Swapping residues in a minibinder against a blue-light sensor domain

The target was a "sensors of blue-light using FAD" (BLUF) protein from Flavobacteriaceae.

Target sequence: MYTLTYESTATNTVQGIEMEELLEKARFNNQRDGITGCLIYYNGGFVQLLEGDKKKIEALYVKIKEDDRHKNVTLFSDDEISKRTFPNWGMAYYPINENHATKYEFEQFRRNLSMLSDLVEPTSSTAKQFWKKIKNLISDPPL

Starting binder sequence: GVSRRYLAFAIALAKSKKVKSVRLDSEGRVFVQLKDRDEPLVMPARYFEAPESEVDKLGIDPEDYDELEVSIDGDGNIVVRKRRR

The two are predicted to dock like this:
């Protein structure tokens, strides 16, 4: 099996309905292709980890780079793996309606990601780099 | 009642080796009971998502309940307990 993680910049603020449509399509396609992982959207950026068959992951990554909902897609780690970090996980995201997320909701999201990173044992260097990127990203809240 | 989406998230958490059980309520709060401590961790589930296909396998409508508790038994089966007050 293969895993990769990348970061990117959203080209526009992704709205709540648009985010739900993105997740629905990604969930369908990933389930079909046996791809697992985690997608985080925070402060106008994406960070995603993907796990699965190498050919299918590579084909998906080409489509991800062509997607106009983000730019500056930067792969920062990949590995060959024998065990998935996220065998039963879909996606996670920060709501983007959101003129809006109160300081309280933002703090809950950060705390929840930190707790999730403690519950999910990374099975690869790439999964460790994914969590390291996420923890760095959420340690510096937008003011 | 309990949301299908949040139950899917609770099931995914329950599969962690560190987790004894996961309770969830109709307000979207998830209470994660770890094996190595008494106090549960509280997580609002609204920012997270897991595949709902595991919920379909349970044969229940989570909207019928105010609170559910999820665990994984020694054989790897999903066990759901109905909690009422």
């Amino acid at each position: 099996m293969y895993t990769l993680t990348y970061e990117s910049t959203a080209t526009n603020t992704v709205q709540g309905i648009e985010m739900e449509e993105l997740l629905e399509k990604a969930r369908f396609n990933n389930q079909r292709d046996g791809i697992t992982g985690c997608l985080i959207y925070y402060n106008g950026g994406f960070v995603q980890l993907l796990e699965g068959d190498k050919k299918k992951i590579e084909a998906l990554y080409v489509k991800i780079k062509e997607d106009d909902r983000h730019k500056n897609v930067t792969l920062f780690s990949d590995d060959e793996i024998s065990k998935r970090t996220f065998p039963n996980w879909g996606m996670a995201y920060y709501p983007i309606n959101e003129n809006h997320a109160t300081k309280y909701e933002f703090e809950q999201f950060r705390r929840n990601l930190s707790m999730l990173s403690d519950l999910v044992e990374p099975t690869s260097s790439t999964a460790k780099q994914f969590w390291k990127k996420i923890k760095n990203l959420i340690s510096d809240p937008p003011l | 009642g309990v949301s299908r989406r949040y139950l899917a998230f609770a099931i995914a958490l329950a599969k962690s080796k560190k987790v004894k059980s996961v309770r969830l309520d109709s307000e979207g709060r998830v209470f994660v009971q770890l094996k190595d401590r008494d106090e549960p961790l509280v997580m609002p589930a609204r920012y997270f998502e897991a595949p709902e296909s595991e919920v379909d396998k349970l044969g229940i409508d989570p909207e019928d309940y105010d609170e559910l508790e999820v665990s994984i038994d020694g054989d790897g089966n999903i066990v759901v307990r109905k909690r009422r007050r």

All structures and changes in binding described here were computed, not measured.

The first candidate combined Phe9Ile, in the binder's first helix, with Pro51Leu, in a loop. The starting design had no reliable docked position, so neither old residue had known contacts. The predicted interaction with the target was essentially unaffected. Ile9 grazed target Trp89, while Leu51 lay against target Thr36 and Asn88 and paired its backbone with the latter. These contacts brought no clear gain, and the starting design remained the incumbent, the best so far.

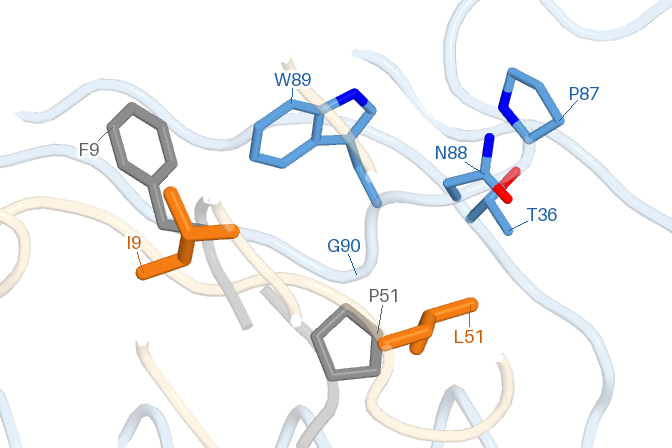
Pro51Leu and Phe9Ile near target Thr36, Asn88 and Trp89, with old side chains in gray, new ones in orange and target residues in blue. Each close-up shows one of several predicted models, with close polar atoms joined by dashes; the text counts only contacts that most of the models share.

Glu49Tyr replaced an acid in the binder's fourth strand, also without known contacts, with an aromatic ring. This candidate likely ranked alongside the incumbent and was set aside. The model still could not place the binder with confidence.

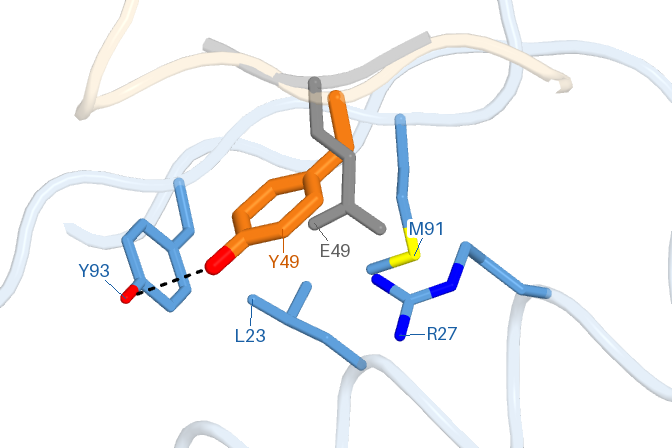
Glu49Tyr with target Leu23, Arg27, Met91 and Tyr93.

Lys15Asn removed a positive charge from the first helix, where no partner could be assigned. Binding would probably have been untouched. Docking stayed uncertain, and the swap was dropped.

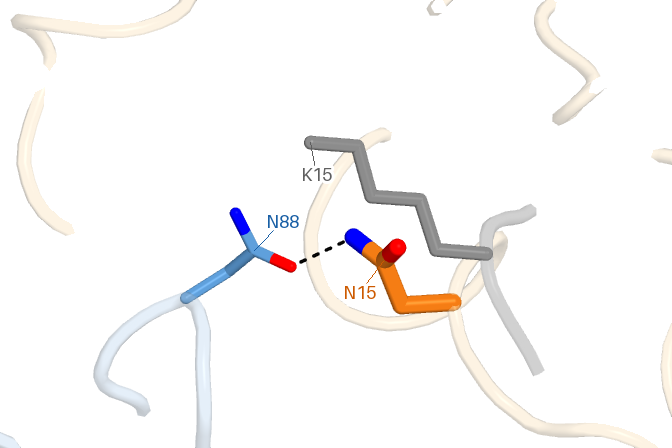
Lys15Asn with target Asn88.

Tyr47Phe took the hydroxyl off a loop residue, and Glu49Asp shortened the nearby acid. Neither original had an established contact. The computed interaction was about the same. No dependable binding mode emerged from these conservative swaps, and neither was kept.

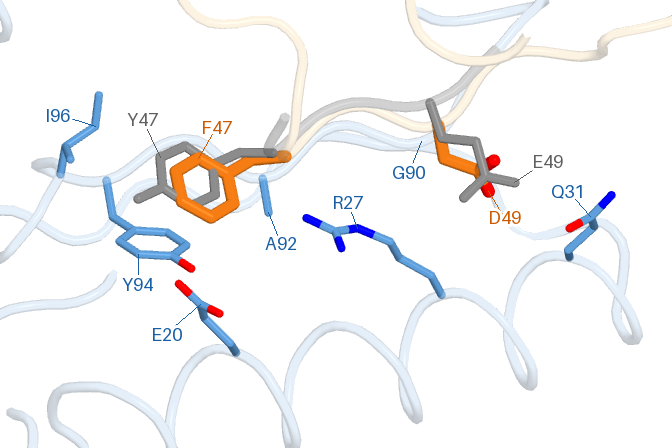
Tyr47Phe and Glu49Asp, with the old binder laid onto the new pose, near target Arg27, Ala92 and Tyr94.

Ala12Phe, in the first helix, and Ala50Ile, in the fourth strand, enlarged two small residues with no known partners. The candidate likely ranked above the incumbent and replaced it. The binder now had a defined position, with Phe12 against target Trp89 and Val120, and Ile50 against target Trp89 and Met91. Added hydrophobic surface probably helped anchor it, though this candidate alone could not divide the credit.

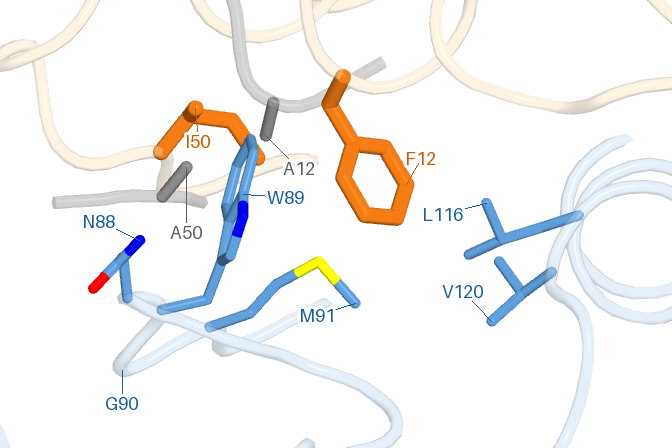
Ala12Phe and Ala50Ile near target Trp89, Met91 and Val120.

Glu49Tyr was then tried on the new incumbent, where Glu49 formed a salt bridge with target Arg27 and a backbone hydrogen bond with target Ala92, resting against both. Binding would probably have improved, and the swap was kept. Tyr49 lay on target Leu23, and its backbone paired with target Met91 instead. Binder Tyr47 gained a backbone bond to target Tyr93 and binder Phe48 met target Ala92, although some packing by Phe12 and Tyr47 was lost. The strand seemed to have shifted into a better alignment along the target's strand. A swap that had done nothing earlier may have needed an anchored binder to pay off.

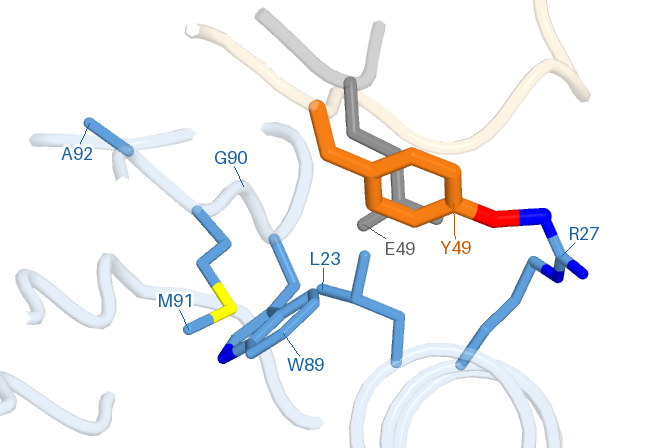
Glu49Tyr with target Leu23, Arg27, Met91 and Ala92.

Pro51Gly changed the loop residue just past that strand, which had leaned on target Arg27 and Trp89. The predicted interaction benefited, and this candidate became the incumbent. Gly51 made a backbone hydrogen bond with target Trp89, and binder Ser53 gained a bond to target Asn88. Glycine has the backbone NH that proline lacks, along with more flexibility, which plausibly let the strand pairing extend. Leucine had also formed a backbone bond here, but without benefit in the unanchored design.

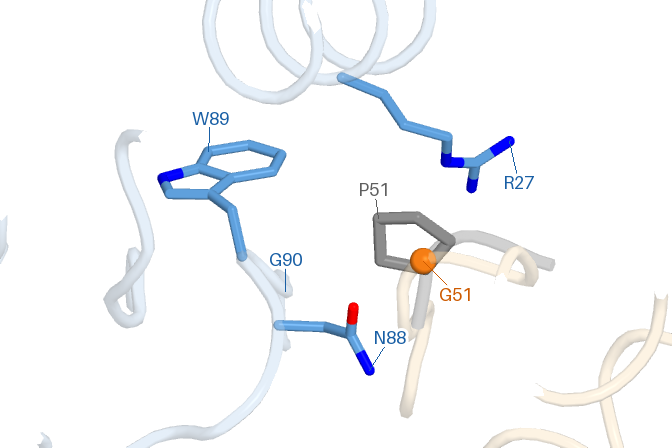
Pro51Gly with target Arg27, Asn88, Trp89 and Gly90.

Val42Ile lengthened a third-strand residue that only brushed target Asn112 and Met115. The candidate likely ranked level with the incumbent, which stayed. Isoleucine brushed the same residues, so its extra carbon apparently found nothing to fill.

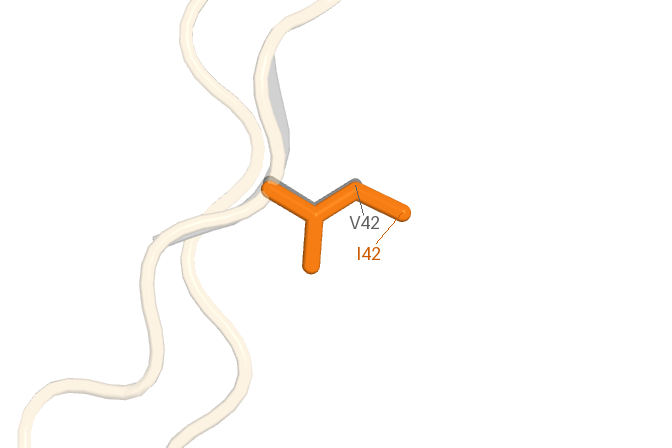
Val42Ile, with no target residue close enough to be drawn.

Lys18Glu reversed the charge of a loop residue that hydrogen-bonded to the backbone of target Asp118. Binding would probably have been compromised, so the lysine stayed. Glu18 made only glancing contact with Asp118. A carboxylate cannot donate a hydrogen bond to a backbone carbonyl, and the aspartate may also have repelled it.

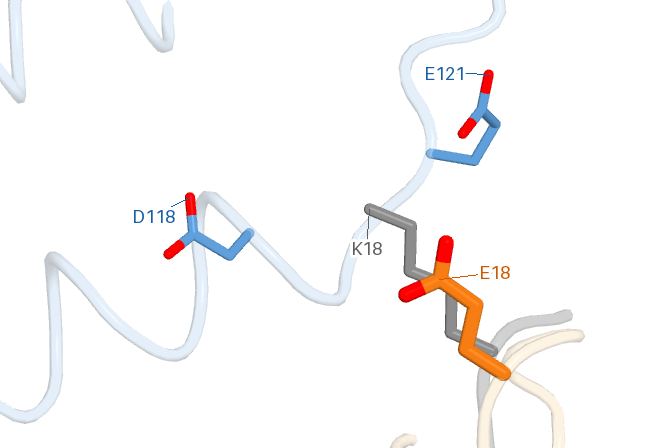
Lys18Glu with target Asp118 and Glu121.

Leu41Asn put a polar amide in place of a third-strand leucine resting on target Met115. The computed interaction suffered, and the swap was discarded. Asn41 still reached Met115, but binder Phe12 lost target Pro87, and binder Tyr47 lost its hydrogen bond to the backbone of target Glu105. An amide is a poor partner for methionine, and the mismatch may have unsettled the wider interface.

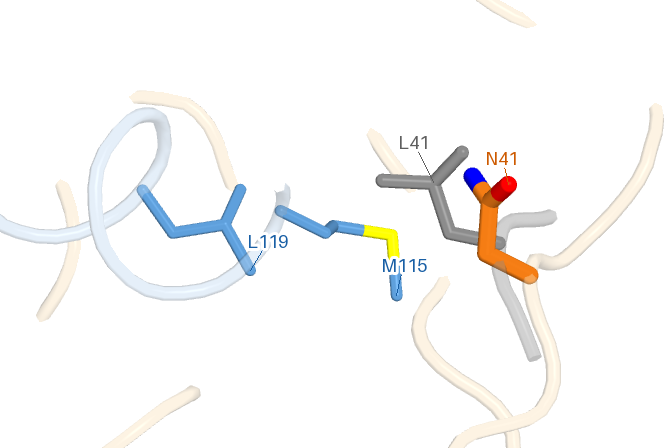
Leu41Asn with target Met115 and Leu119.

Leu13Trp enlarged a first-helix residue in light contact with target Leu116 and Leu119. This candidate likely ranked far below the incumbent and was rejected. The binder could no longer be docked reliably. Tryptophan may have been too bulky for this spot, either against the target or within the binder's own fold.

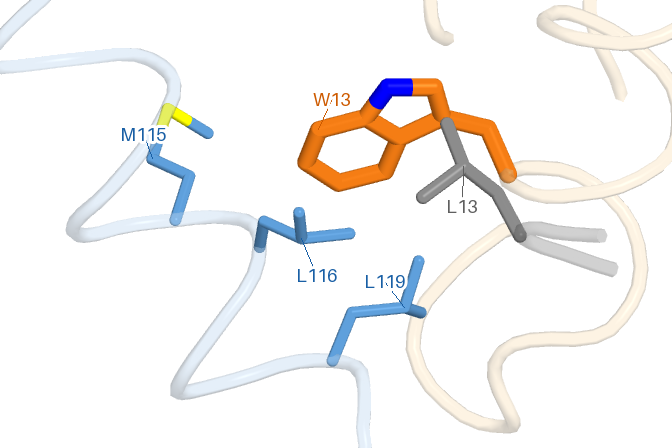
Leu13Trp with target Met115, Leu116 and Leu119.

Ser26Ala and Gly59Asn changed two loop residues, neither in lasting contact with the target. Binding would probably have improved, and both swaps were carried forward. The new residues also stayed clear of the target, while binder Ile50 gained packing on target Asn88 and the backbone of binder Gly51 bonded to that same residue. The contacts did not explain how these swaps acted, or which one mattered.

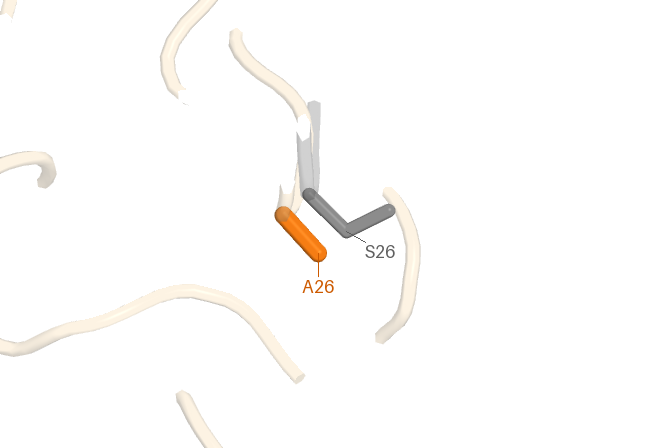
Ser26Ala, with no target residue near enough to be shown.

Leu13Lys and Tyr47Arg introduced two positive charges. Leu13 had skimmed target Leu116 and Leu119. Tyr47 had paired its backbone with target Tyr93, packed against target Tyr94, Pro95, Gln108 and Phe109, and hydrogen-bonded to Gln108. The predicted interaction suffered greatly, and the incumbent stood. No reliable binding position remained. Either burying a charge beside the leucines or removing the well-packed ring could have been responsible.

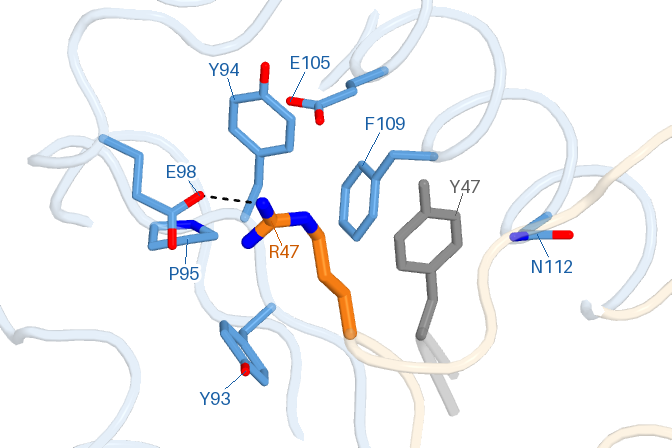
Tyr47Arg with target Tyr93, Tyr94, Pro95 and Phe109.

Leu34Tyr altered a second-strand residue that just reached target Leu119. The candidate likely ranked below the incumbent and was not kept. Tyr34 actually made fuller contact with Leu119, so the contacts did not account for the decline, though the larger ring may have crowded the binder itself.

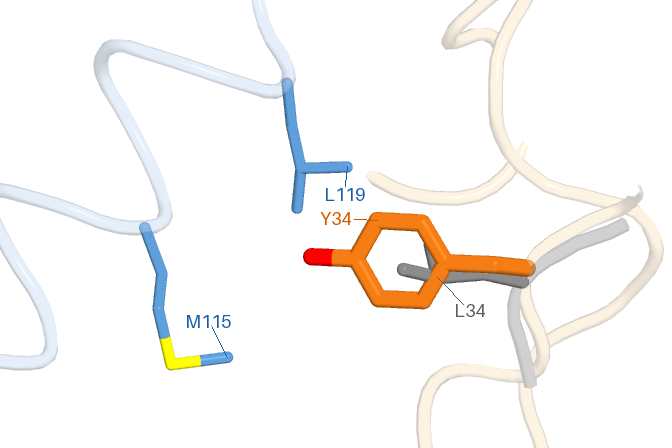
Leu34Tyr with target Met115 and Leu119.

Ile50Ala restored the original alanine where isoleucine sat against target Asn88. Binding would probably have been severely compromised, so Ile50 stayed. Ala50 merely grazed target Arg27, Trp89 and Gly90. Binder Phe12 lost target Pro87, binder Met43 lost target Leu116, and binder Tyr47 lost its bond to target Gln108. This single reversion suggested that isoleucine's bulk, perhaps with its preference for strands, steadied the whole interface.

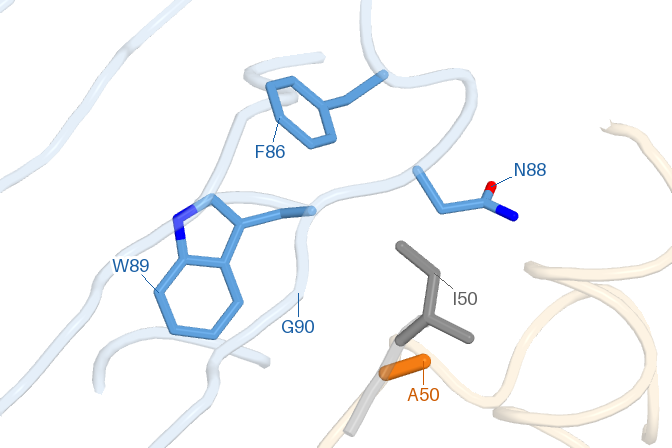
Ile50Ala with target Phe86, Asn88, Trp89 and Gly90.

Tyr49Pro replaced the ring lying on target Leu23 and Arg27, at a position whose backbone paired with target Met91. The computed interaction suffered badly, and the swap was rejected. Pro49 kept only faint contacts and lost the backbone bond, while binder Met43 and Tyr47 also gave up contacts. Lacking a backbone NH, proline probably broke the strand pairing that both glutamate and tyrosine could support.

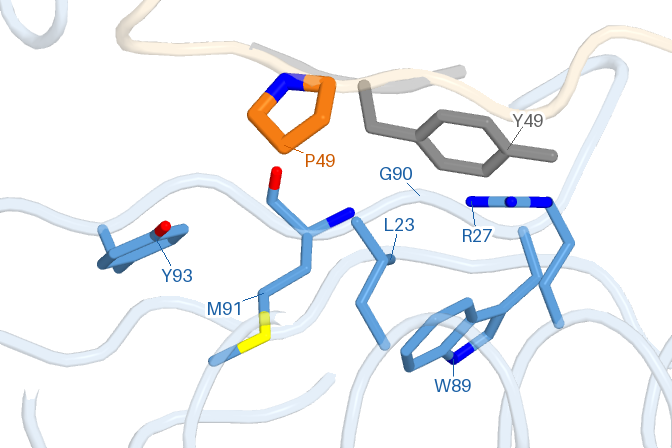
Tyr49Pro with target Leu23, Arg27, Met91 and Tyr93.

Phe12Ala removed the ring nestled against target Phe86, Pro87 and Val120. The candidate likely ranked far below the incumbent, and Phe12 was retained. Ala12 had no persistent contact, binder Ser16 and Ile50 lost packing, and binder Lys17 came near the like charge of target Lys83. Binder Tyr49 traded target Arg27 for Tyr93. The ring appeared to be an anchor in its own right, so both early enlargements mattered in this setting.

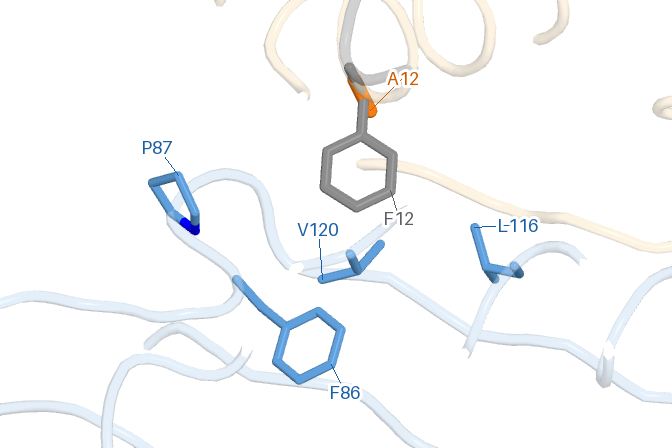
Phe12Ala with target Phe86, Pro87, Leu116 and Val120.

Pro44Asn changed a third-strand proline that rested on target Gln108. Binding would probably have improved, and the swap was adopted. The backbone of Asn44 hydrogen-bonded to target Asn112, binder Tyr47 gained packing on that residue, and binder Leu41 reached target Leu119. Removing proline may have freed the backbone to bond and settle against the target's helix, so the asparagine side chain was not necessarily the cause.

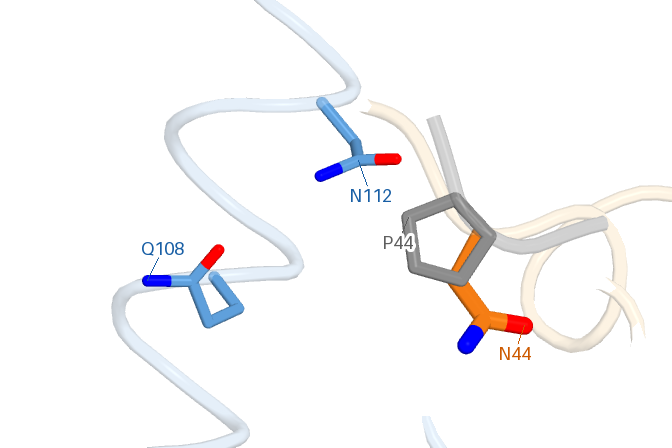
Pro44Asn with target Gln108 and Asn112.

That candidate was the best overall, carrying Ala12Phe, Ser26Ala, Pro44Asn, Glu49Tyr, Ala50Ile, Pro51Gly and Gly59Asn. It was predicted to bind far better than the starting design, with a confidently modelled interface.

Final binder sequence: GVSRRYLAFAIFLAKSKKVKSVRLDAEGRVFVQLKDRDEPLVMNARYFYIGESEVDKLNIDPEDYDELEVSIDGDGNIVVRKRRR

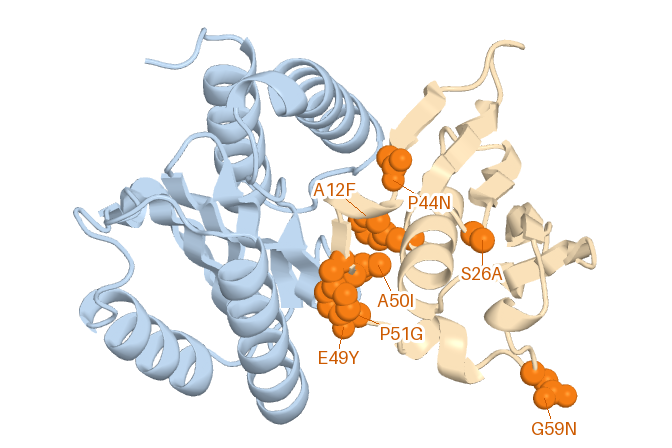
The whole final complex, with the target in pale blue, the binder in pale orange and side chains that differ from the start as orange spheres.

For this target, the predictions favored a binder that paired with the exposed strand, using the backbones of binder Tyr47, Tyr49 and Gly51 against target Tyr93, Met91 and Trp89. They favored hydrophobic bulk around that pairing, with an aromatic ring at binder position 12 against target Phe86, Pro87 and Val120, another at 49 over target Leu23 and Arg27, and a branched side chain at 50. Binder Leu41, Met43, Tyr47 and Phe48 covered the target's helical face from Gln108 to Leu119, with Asn44 adding a backbone bond. At the rim, binder Lys18 and Ser16 bonded to the backbone of target Asp118 and Leu119, binder Glu52 formed a salt bridge with target Arg27, and binder Ser53 bonded to target Asn88.

The predictions disfavored proline at binder positions 44, 49 and 51, alanine at 12 or 50, an acid at 18 and a polar amide at 41. They also preferred leucine to the larger aromatics tried at 13 and 34, and weighed against placing positive charges at 13 and 47 together.